Replacements in a nanobody against a bacterial SHSP domain-containing protein

The target is a bacterial SHSP domain-containing protein, with the sequence: MPLVRWNPLPELEELRRRMDEMSREDRALVEEKLPEAIPWQPLTDIYEDETQIVLCLELPGVPQEDITLQVEDHQLVVAGERHLPQEEGFQRVEGNYGPFSRMFALPPGISEEEISARCENGVLRVVLPKQPAGKPKQIEVAAD

The starting nanobody, numbered sequentially rather than by an antibody scheme, is: EVQLVESGGGLVQAGGSLRLSCVASGITSRSYEMAWYRQPPGNERDWVATIILSVILYADSVKGRFTVSRDNAKNTLYLQMNSLEPEDTATYYCWDNDRRIWGQGTLVTVSS

Predicted complex (target, then binder):
């Protein structure tokens, strides 16, 4: 028997759940009729220092080759698919599986052509380098 | 009010092709992310393909046979389905992820 009640019922999560519940009860009935297979959104922490912004997306069990990372229209797209580790036999699935997607608006001053990423320990680390200040321009003096 | 209307479904023999369309009505701005899903008879809805800006992703079962495209001027998402197999029989739905709405679905039946 699952320990979770049939109704949408996360009563173990008190504070946050209670504040959301008043608004969510009206919406949860509508959302419960939606198909379940919509793309999930990876949790993301963002760090920033003087030279860069770093996004850390939680993508457990997703190998680097299954992650698409692209910049278009000043949007960083992170998308892919997380496969179930086995085809059947699960008694309970609480993780997010299937297609995932997240899109981030890039602030001005990012060197979009120097964006890099590394996937390690189930976390995708995306580095967004900041553009350096303008460089002095040397003007060549022509001889007549 | 935005609504999605799929069309182009029908009966086709195995090995054949169909092109599905999903037209968005009442749209004032384009959606960045849209997708195709399908629900085989008696089964749950499965992901088929996603388009996010110019990024396109396909489920393994349809790679190389199905192609997604869209025409922003017509607010239309397309699914070109080639080399259809009986296992592709399903009701096909388009999904607008930005607006969180489904179309009504269009039935595709592939006979052997």
């Amino acid at each position: 028997m699952p320990l979770v009640r049939w109704n949408p019922l996360p009563e173990l999560e008190e504070l946050r759940r209670r504040m959301d519940e008043m608004s969510r009860e009206d919406r949860a009935l509508v959302e419960e009729k939606l198909p379940e297979a919509i793309p999930w959104q990876p949790l993301t922490d963002i760090y920033e220092d003087e030279t860069q912004i770093v996004l850390c997306l939680e993508l457990p069990g997703v190998p680097q080759e299954d992650i698409t990372l692209q910049v278009e229209d000043h949007q960083l797209v992170v998308a892919g698919e997380r496969h179930l580790p086995q085809e059947e036999g699960f008694q309970r699935v609480e993780g997010n599986y299937g297609p995932f997607s997240r899109m981030f608006a890039l602030p001005p001053g990012i060197s979009e052509e120097e964006i890099s990423a590394r996937c390690e320990n189930g976390v995708l680390r995306v580095v967004l380098p900041k553009q350096p200040a303008g460089k002095p321009k040397q003007i060549e003096v022509a001889a007549d | 009010e935005v609504q999605l209307v799929e069309s182009g479904g029908g009966l086709v023999q195995a090995g054949g092709s169909l092109r599905l369309s999903c037209v968005a009505s009442g749209i004032t701005s384009r959606s960045y992310e849209m997708a195709w899903y399908r629900q085989p008879p008696g089964n749950e809805r499965d992901w088929v393909a996603t388009i996010i800006l110019s990024v396109i992703l396909y489920a393994d079962s349809v790679k190389g046979r199905f192609t997604v495209s869209r025409d922003n001027a017509k607010n239309t998402l397309y699914l070109q389905m080639n080399s259809l197999e009986p296992e592709d029989t399903a009701t096909y739905y388009c999904w607008d992820n930005d607006r969180r709405i489904w179309g009504q679905g269009t039935l595709v039946t592939v006979s052997s």

Every structure here, and every gain, loss or neutral effect, is a computational estimate rather than a measurement.

The first mutant is L53T, in CDR2, where the leucine rests against target E72, Q75 and M103. Predicted binding drops sharply. No reliable pose emerges, so the reason is a guess: a short, polar, beta-branched side chain may be unable to cover this patch.

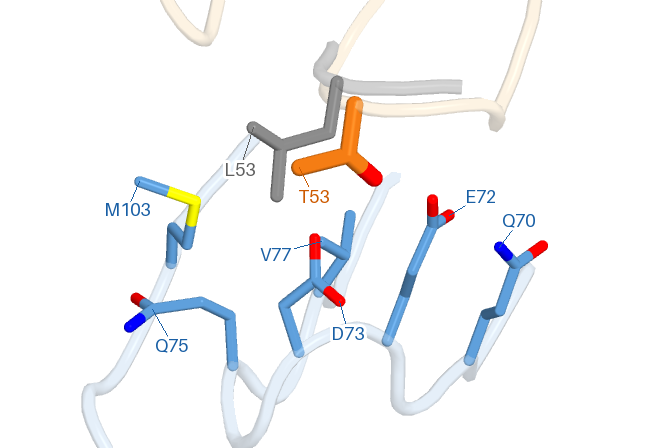
L53T near target E72, Q75 and M103, with the old side chain gray, the new one orange and target residues blue. Each close-up shows one of several predicted models, with close polar atoms joined by dashes; only those that persist from model to model count as bonds in the text.

Y32N changes a CDR1 tyrosine that lies against target M103. Relative to the starting design, it strengthens the predicted association. The asparagine still touches M103, so the contacts do not explain the gain. Y32N is carried forward.

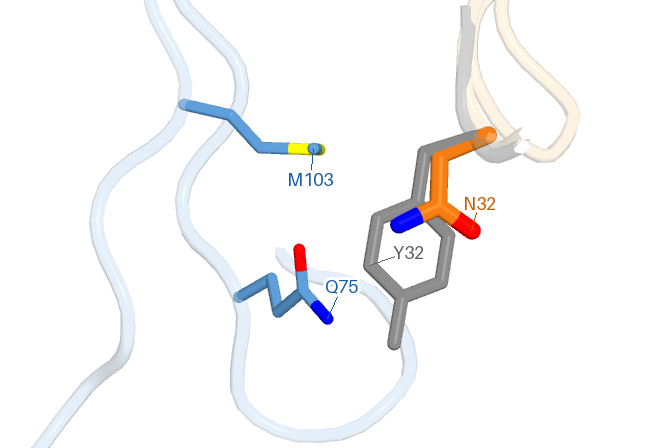
Y32N with target Q75 and M103.

The next mutant pairs N32W with I52F, replacing the asparagine beside target M103 and a CDR2 isoleucine that touches target V77. When it is modeled, the complex is greatly destabilized and has no dependable pose. Two larger rings may crowd the target's strands, but neither replacement can be blamed individually.

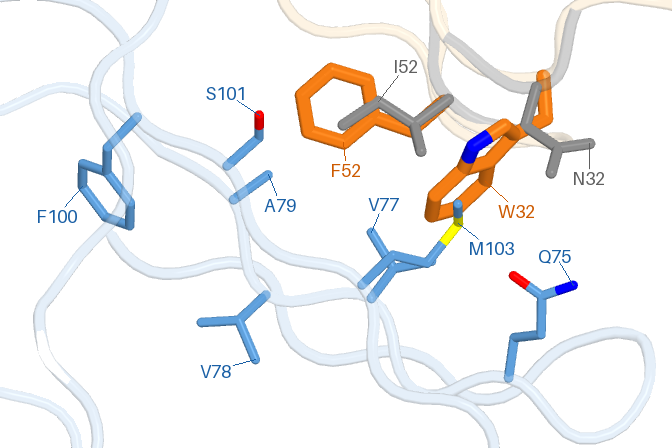
N32W and I52F laid onto the earlier design's pose, near target V77, S101 and M103.

L57A shortens a CDR2 leucine that covers target A79 and G80. Set against the best design so far, its predicted binding is far inferior. The alanine reaches only A79. Binder N32 loses M103, binder S54 loses its hydrogen bond to Q70 and its backbone bond to E72, and binder D60 comes close to the like-charged target D66. Alanine and glycine offer little bulk, so the binder probably needs a longer side chain to fill the space above them.

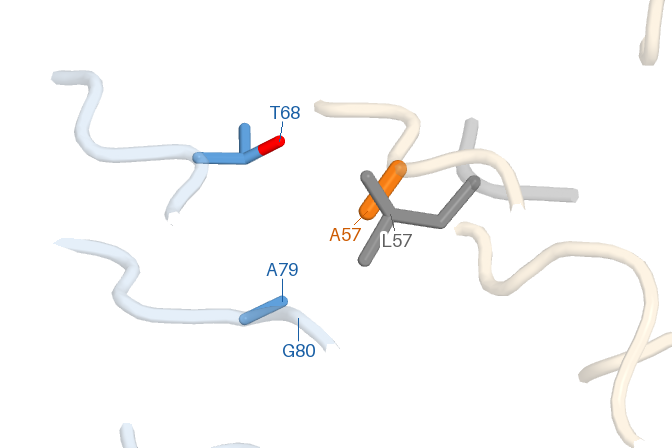
L57A with target T68, A79 and G80.

N32I puts isoleucine in place of the asparagine touching target M103. Binding falls steeply, per the model. I32 keeps that contact, but binder L53 loses its own with M103. The beta branch may disturb how the two residues share the methionine; added hydrophobicity alone does not appear to help.

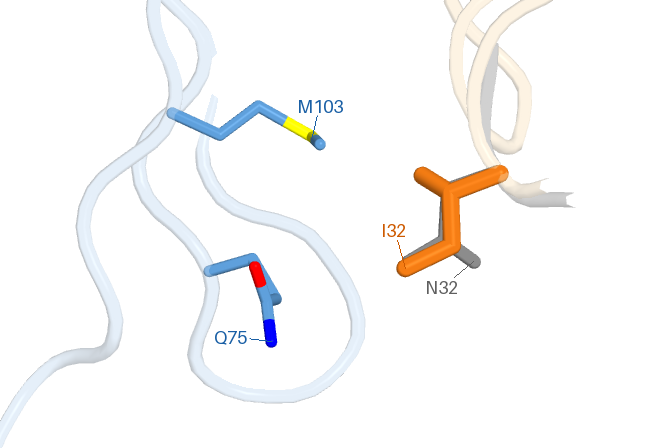
N32I with target Q75 and M103.

S54Y replaces a CDR2 serine that hydrogen bonds to target Q70 and E72, with a further bond from its backbone to E72. The replacement greatly weakens the predicted association, and the model cannot place the binder with confidence. Tyrosine keeps a hydroxyl but probably holds it too far out to serve the same partners.

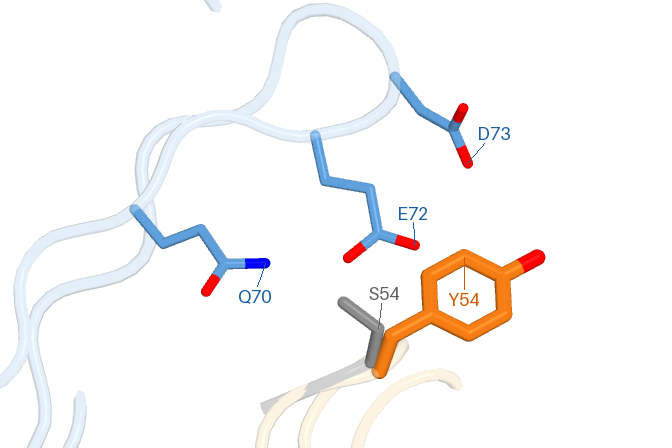
S54Y laid onto the earlier design's pose, near target Q70, E72 and D73.

N32H comes together with R100Q. The asparagine touches target M103, while the CDR3 arginine only grazes target I38. The modeled complex is destabilized. H32 still meets M103 and Q100 makes no lasting contact, changes too small to show which replacement is responsible.

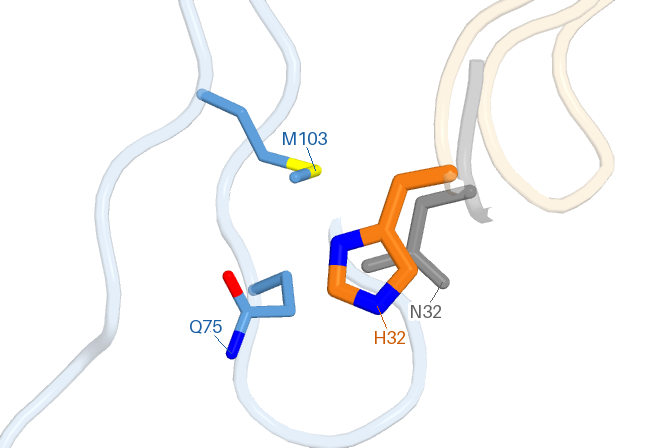
N32H with target Q75 and M103.

L53R puts a positive charge where leucine, in the best design so far, touches target E72 and M103. Its predicted binding is about the same, and leucine stays. The arginine forms a salt bridge with target D73 and lies along Q75 and M103. Its long stem probably stands in for leucine, while an exposed salt bridge may only repay the cost of shedding water.

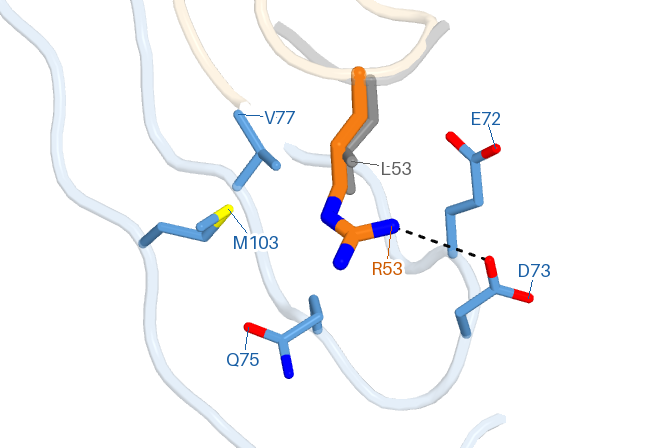
L53R with target E72, D73, Q75 and M103.

S54E makes an acid of the serine bonded to target Q70 and E72. Predicted binding drops heavily, with no trustworthy pose. Glutamate is longer, cannot donate a hydrogen bond through its charged side chain, and would probably be repelled by E72.

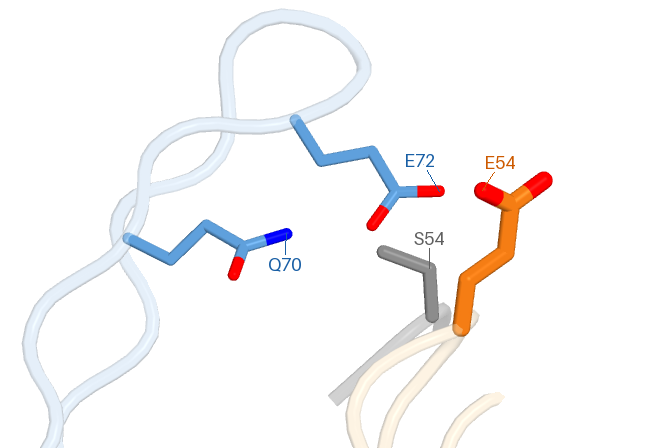
S54E laid onto the earlier design's pose, near target Q70 and E72.

S54G and V55S change that same serine and the neighboring valine, which sits against target Q70 and V77. Relative to the best design so far, the pair weakens the predicted association by a wide margin. G54 keeps only the backbone bond to E72, and S55 bonds to Q70 but leaves V77. One new hydrogen bond seems a poor exchange for two others and a nonpolar contact, though the two effects cannot be separated.

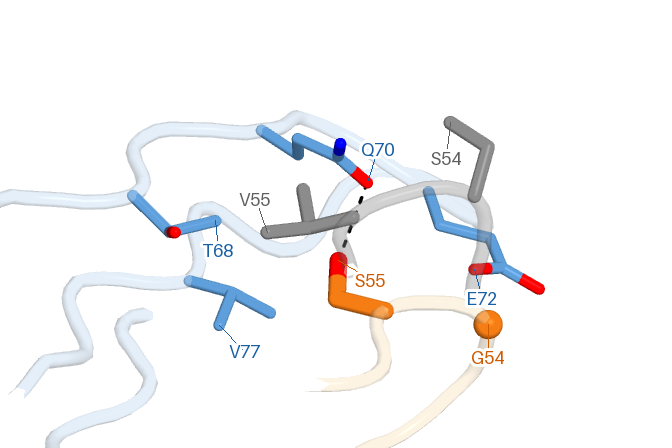
S54G and V55S with target T68, Q70, E72 and V77.

E33Q removes the charge from a CDR1 glutamate that hydrogen bonds to target S101. When it is modeled, the complex is stabilized. Glutamine keeps the bond. In CDR3, binder W95 shifts from target I38 to A37, bonding to its backbone, and binder R100 settles against I38. A neutral amide is probably cheaper to bury than a carboxylate, particularly against an acidic target. E33Q joins Y32N in the best design so far.

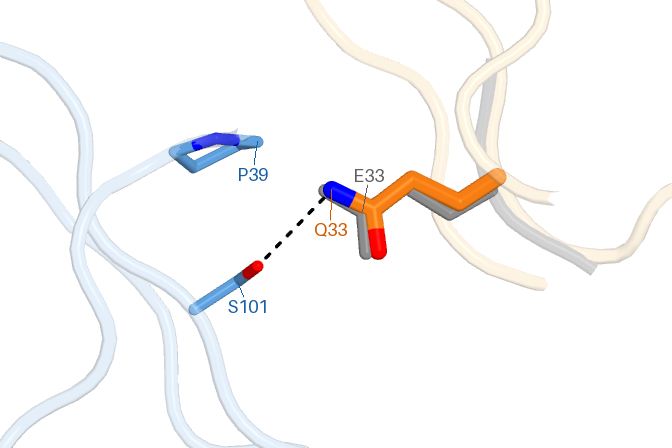
E33Q with target P39 and S101.

S54H puts an imidazole in place of the hydroxyl that bonds to target Q70 and E72. The mutant's predicted binding is far inferior. Histidine leans on E72 but makes none of the serine's hydrogen bonds, even the backbone one. The site seems to need both small size and a well-placed hydroxyl.

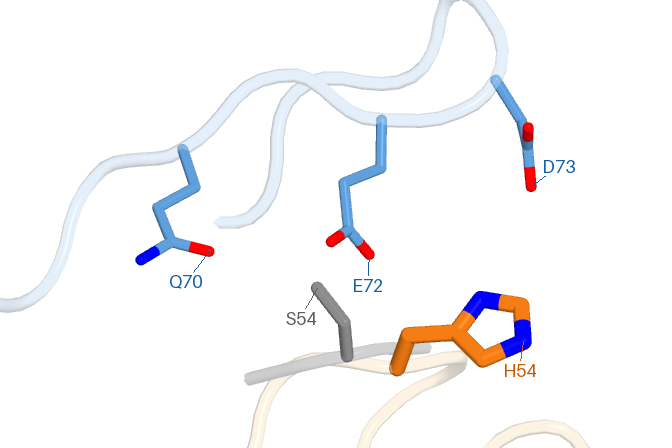
S54H with target Q70, E72 and D73.

L53F brings an aromatic ring to the leucine's place against target E72, Q75 and M103. Binding drops sharply, per the model. Phenylalanine keeps those partners and adds D73 and V77, but binder N32 loses M103, V55 loses V77 and W95 loses its bond to the A37 backbone. Its wider reach may come at the expense of its neighbors' fit.

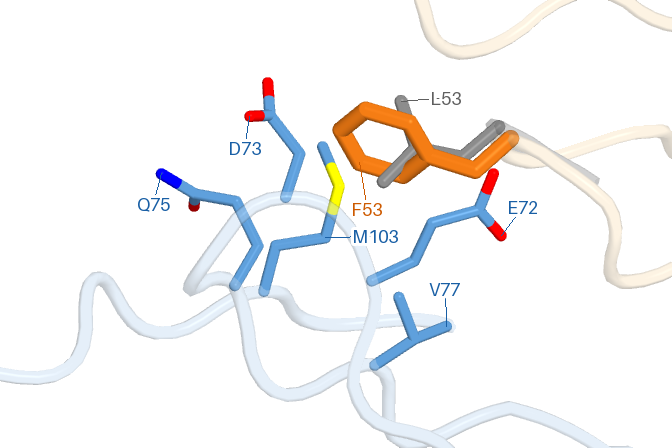
L53F with target E72, D73, Q75, V77 and M103.

W95L replaces the CDR3 tryptophan that lies against target E36 and A37 and bonds to the A37 backbone. It greatly weakens the predicted association. Leucine makes no stable contact, and binder framework residue W102 loses a hydrogen bond to the backbone of target P35. The indole's breadth and NH group probably help hold this target loop.

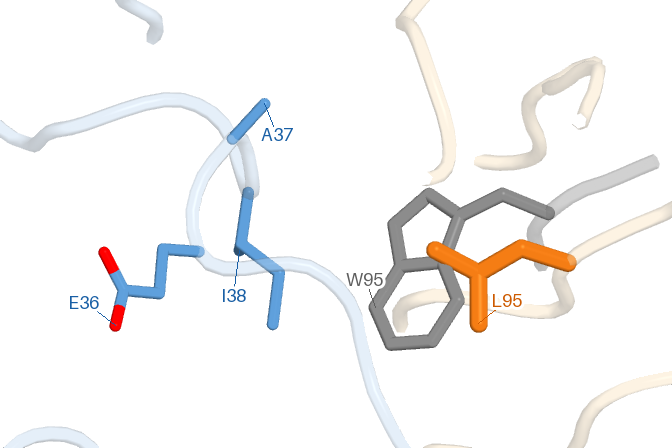
W95L with target E36, A37 and I38.

L53Y is combined with R100Y. The leucine touches target E72, Q75 and M103, and the arginine now touches I38 and E36, forming a salt bridge with the latter. The modeled complex is strongly destabilized. The pose shifts: Y53 adds D73, Y100 touches only L34, and binder W95 gains P35. Meanwhile binder N32 loses M103, Q33 its bond to S101, and Y37 its side-chain contact with A37. The lost salt bridge may matter, but this mutant alone cannot assign the cause.

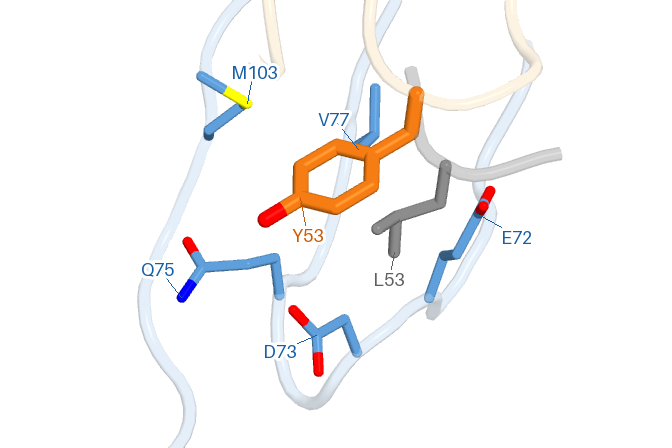
L53Y in the double mutant, with target E72, D73, Q75 and M103.

L53Y is then made alone, again replacing the leucine against target E72, Q75 and M103. Its predicted binding is essentially indistinguishable from that of the best design so far, and leucine stays. Tyrosine keeps all three partners, although binder N32 loses M103. This points to R100Y, at least alongside Y53, as the cause of the previous loss. It also shows that a ring can fit here. Tyrosine's hydroxyl may suit the polar surroundings better than phenylalanine's bare edge, but the contacts do not settle that.

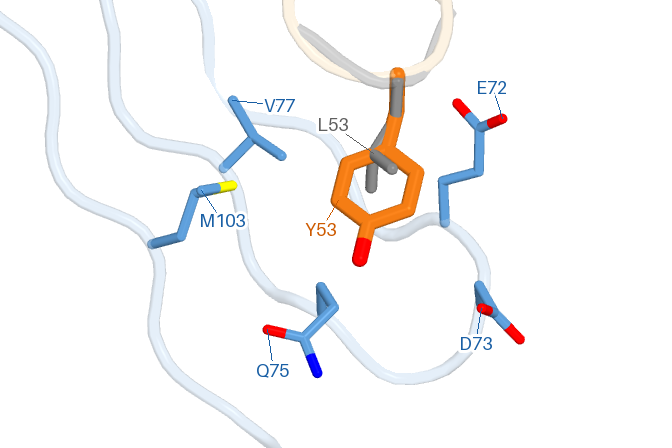
L53Y alone, with target E72, D73, Q75 and M103.

N32L is paired with T50F. The asparagine touches target M103, while the CDR2 threonine has no consistent partner. Predicted binding rises. The pose shifts, with L32 still on M103 and F50 against target I38, P39 and P99. Binder Q33 trades its S101 hydrogen bond for contact with M103, I52 moves from M103 to S101, Y37 gains P35, and W47 loses E81. The ring plausibly fills an unused nonpolar patch, but neither replacement is tested alone, so the credit belongs to the pair. Both are kept.

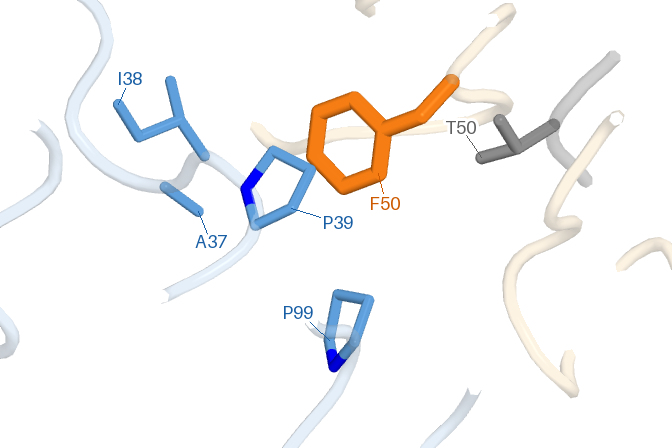
T50F with target A37, I38, P39 and P99.

This mutant is the best design overall. It differs from the start by Y32L, E33Q and T50F, has a confidently modeled interface, and is predicted to bind far better. Its sequence is: EVQLVESGGGLVQAGGSLRLSCVASGITSRSLQMAWYRQPPGNERDWVAFIILSVILYADSVKGRFTVSRDNAKNTLYLQMNSLEPEDTATYYCWDNDRRIWGQGTLVTVSS

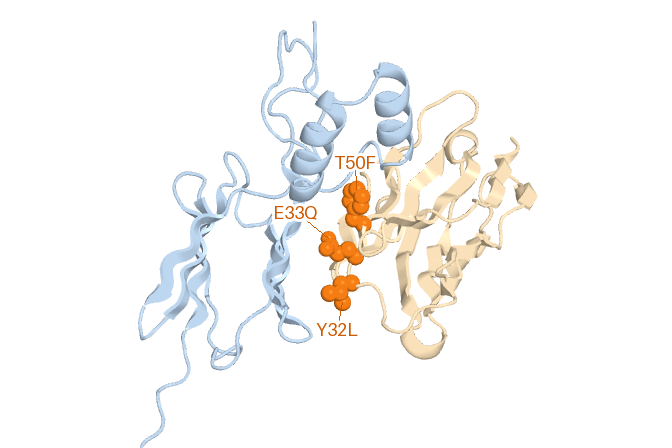
The final complex, with the target pale blue, the binder pale orange and the side chains that differ from the start as orange spheres.

The predictions favor a binder whose CDR2 fits closely against the target's strands. Target Q70 and E72 want serine at binder position 54; every mutant that enlarges or removes that side chain does much worse. Target A79 and G80 favor leucine over alanine at 57, and the best design covers target V77 with I52 and V55, though these two are never changed alone. At 53, leucine serves the patch around target E72, Q75 and M103. Arginine and tyrosine are tolerated there, while threonine and phenylalanine are to be avoided.

In CDR1, the predictions favor neutral glutamine over glutamate at 33. Position 32, beside target M103, follows no simple rule: asparagine improves on tyrosine, isoleucine does badly, and leucine is supported only together with F50, whose ring meets target I38, P39 and P99. Binder R30 pairs with target D73 in both the starting and final designs, but its contribution is untested.

The target loop from P35 to I38 favors tryptophan at binder position 95, with framework Y37 and W102 alongside. Arginine is the safer choice at 100, since both mutants that replace it fare worse, although it has no steady contact in the final pose. Throughout, the predictions give no automatic reward for an extra contact or salt bridge, and they disfavor most replacements that cost neighboring residues their hold on the target.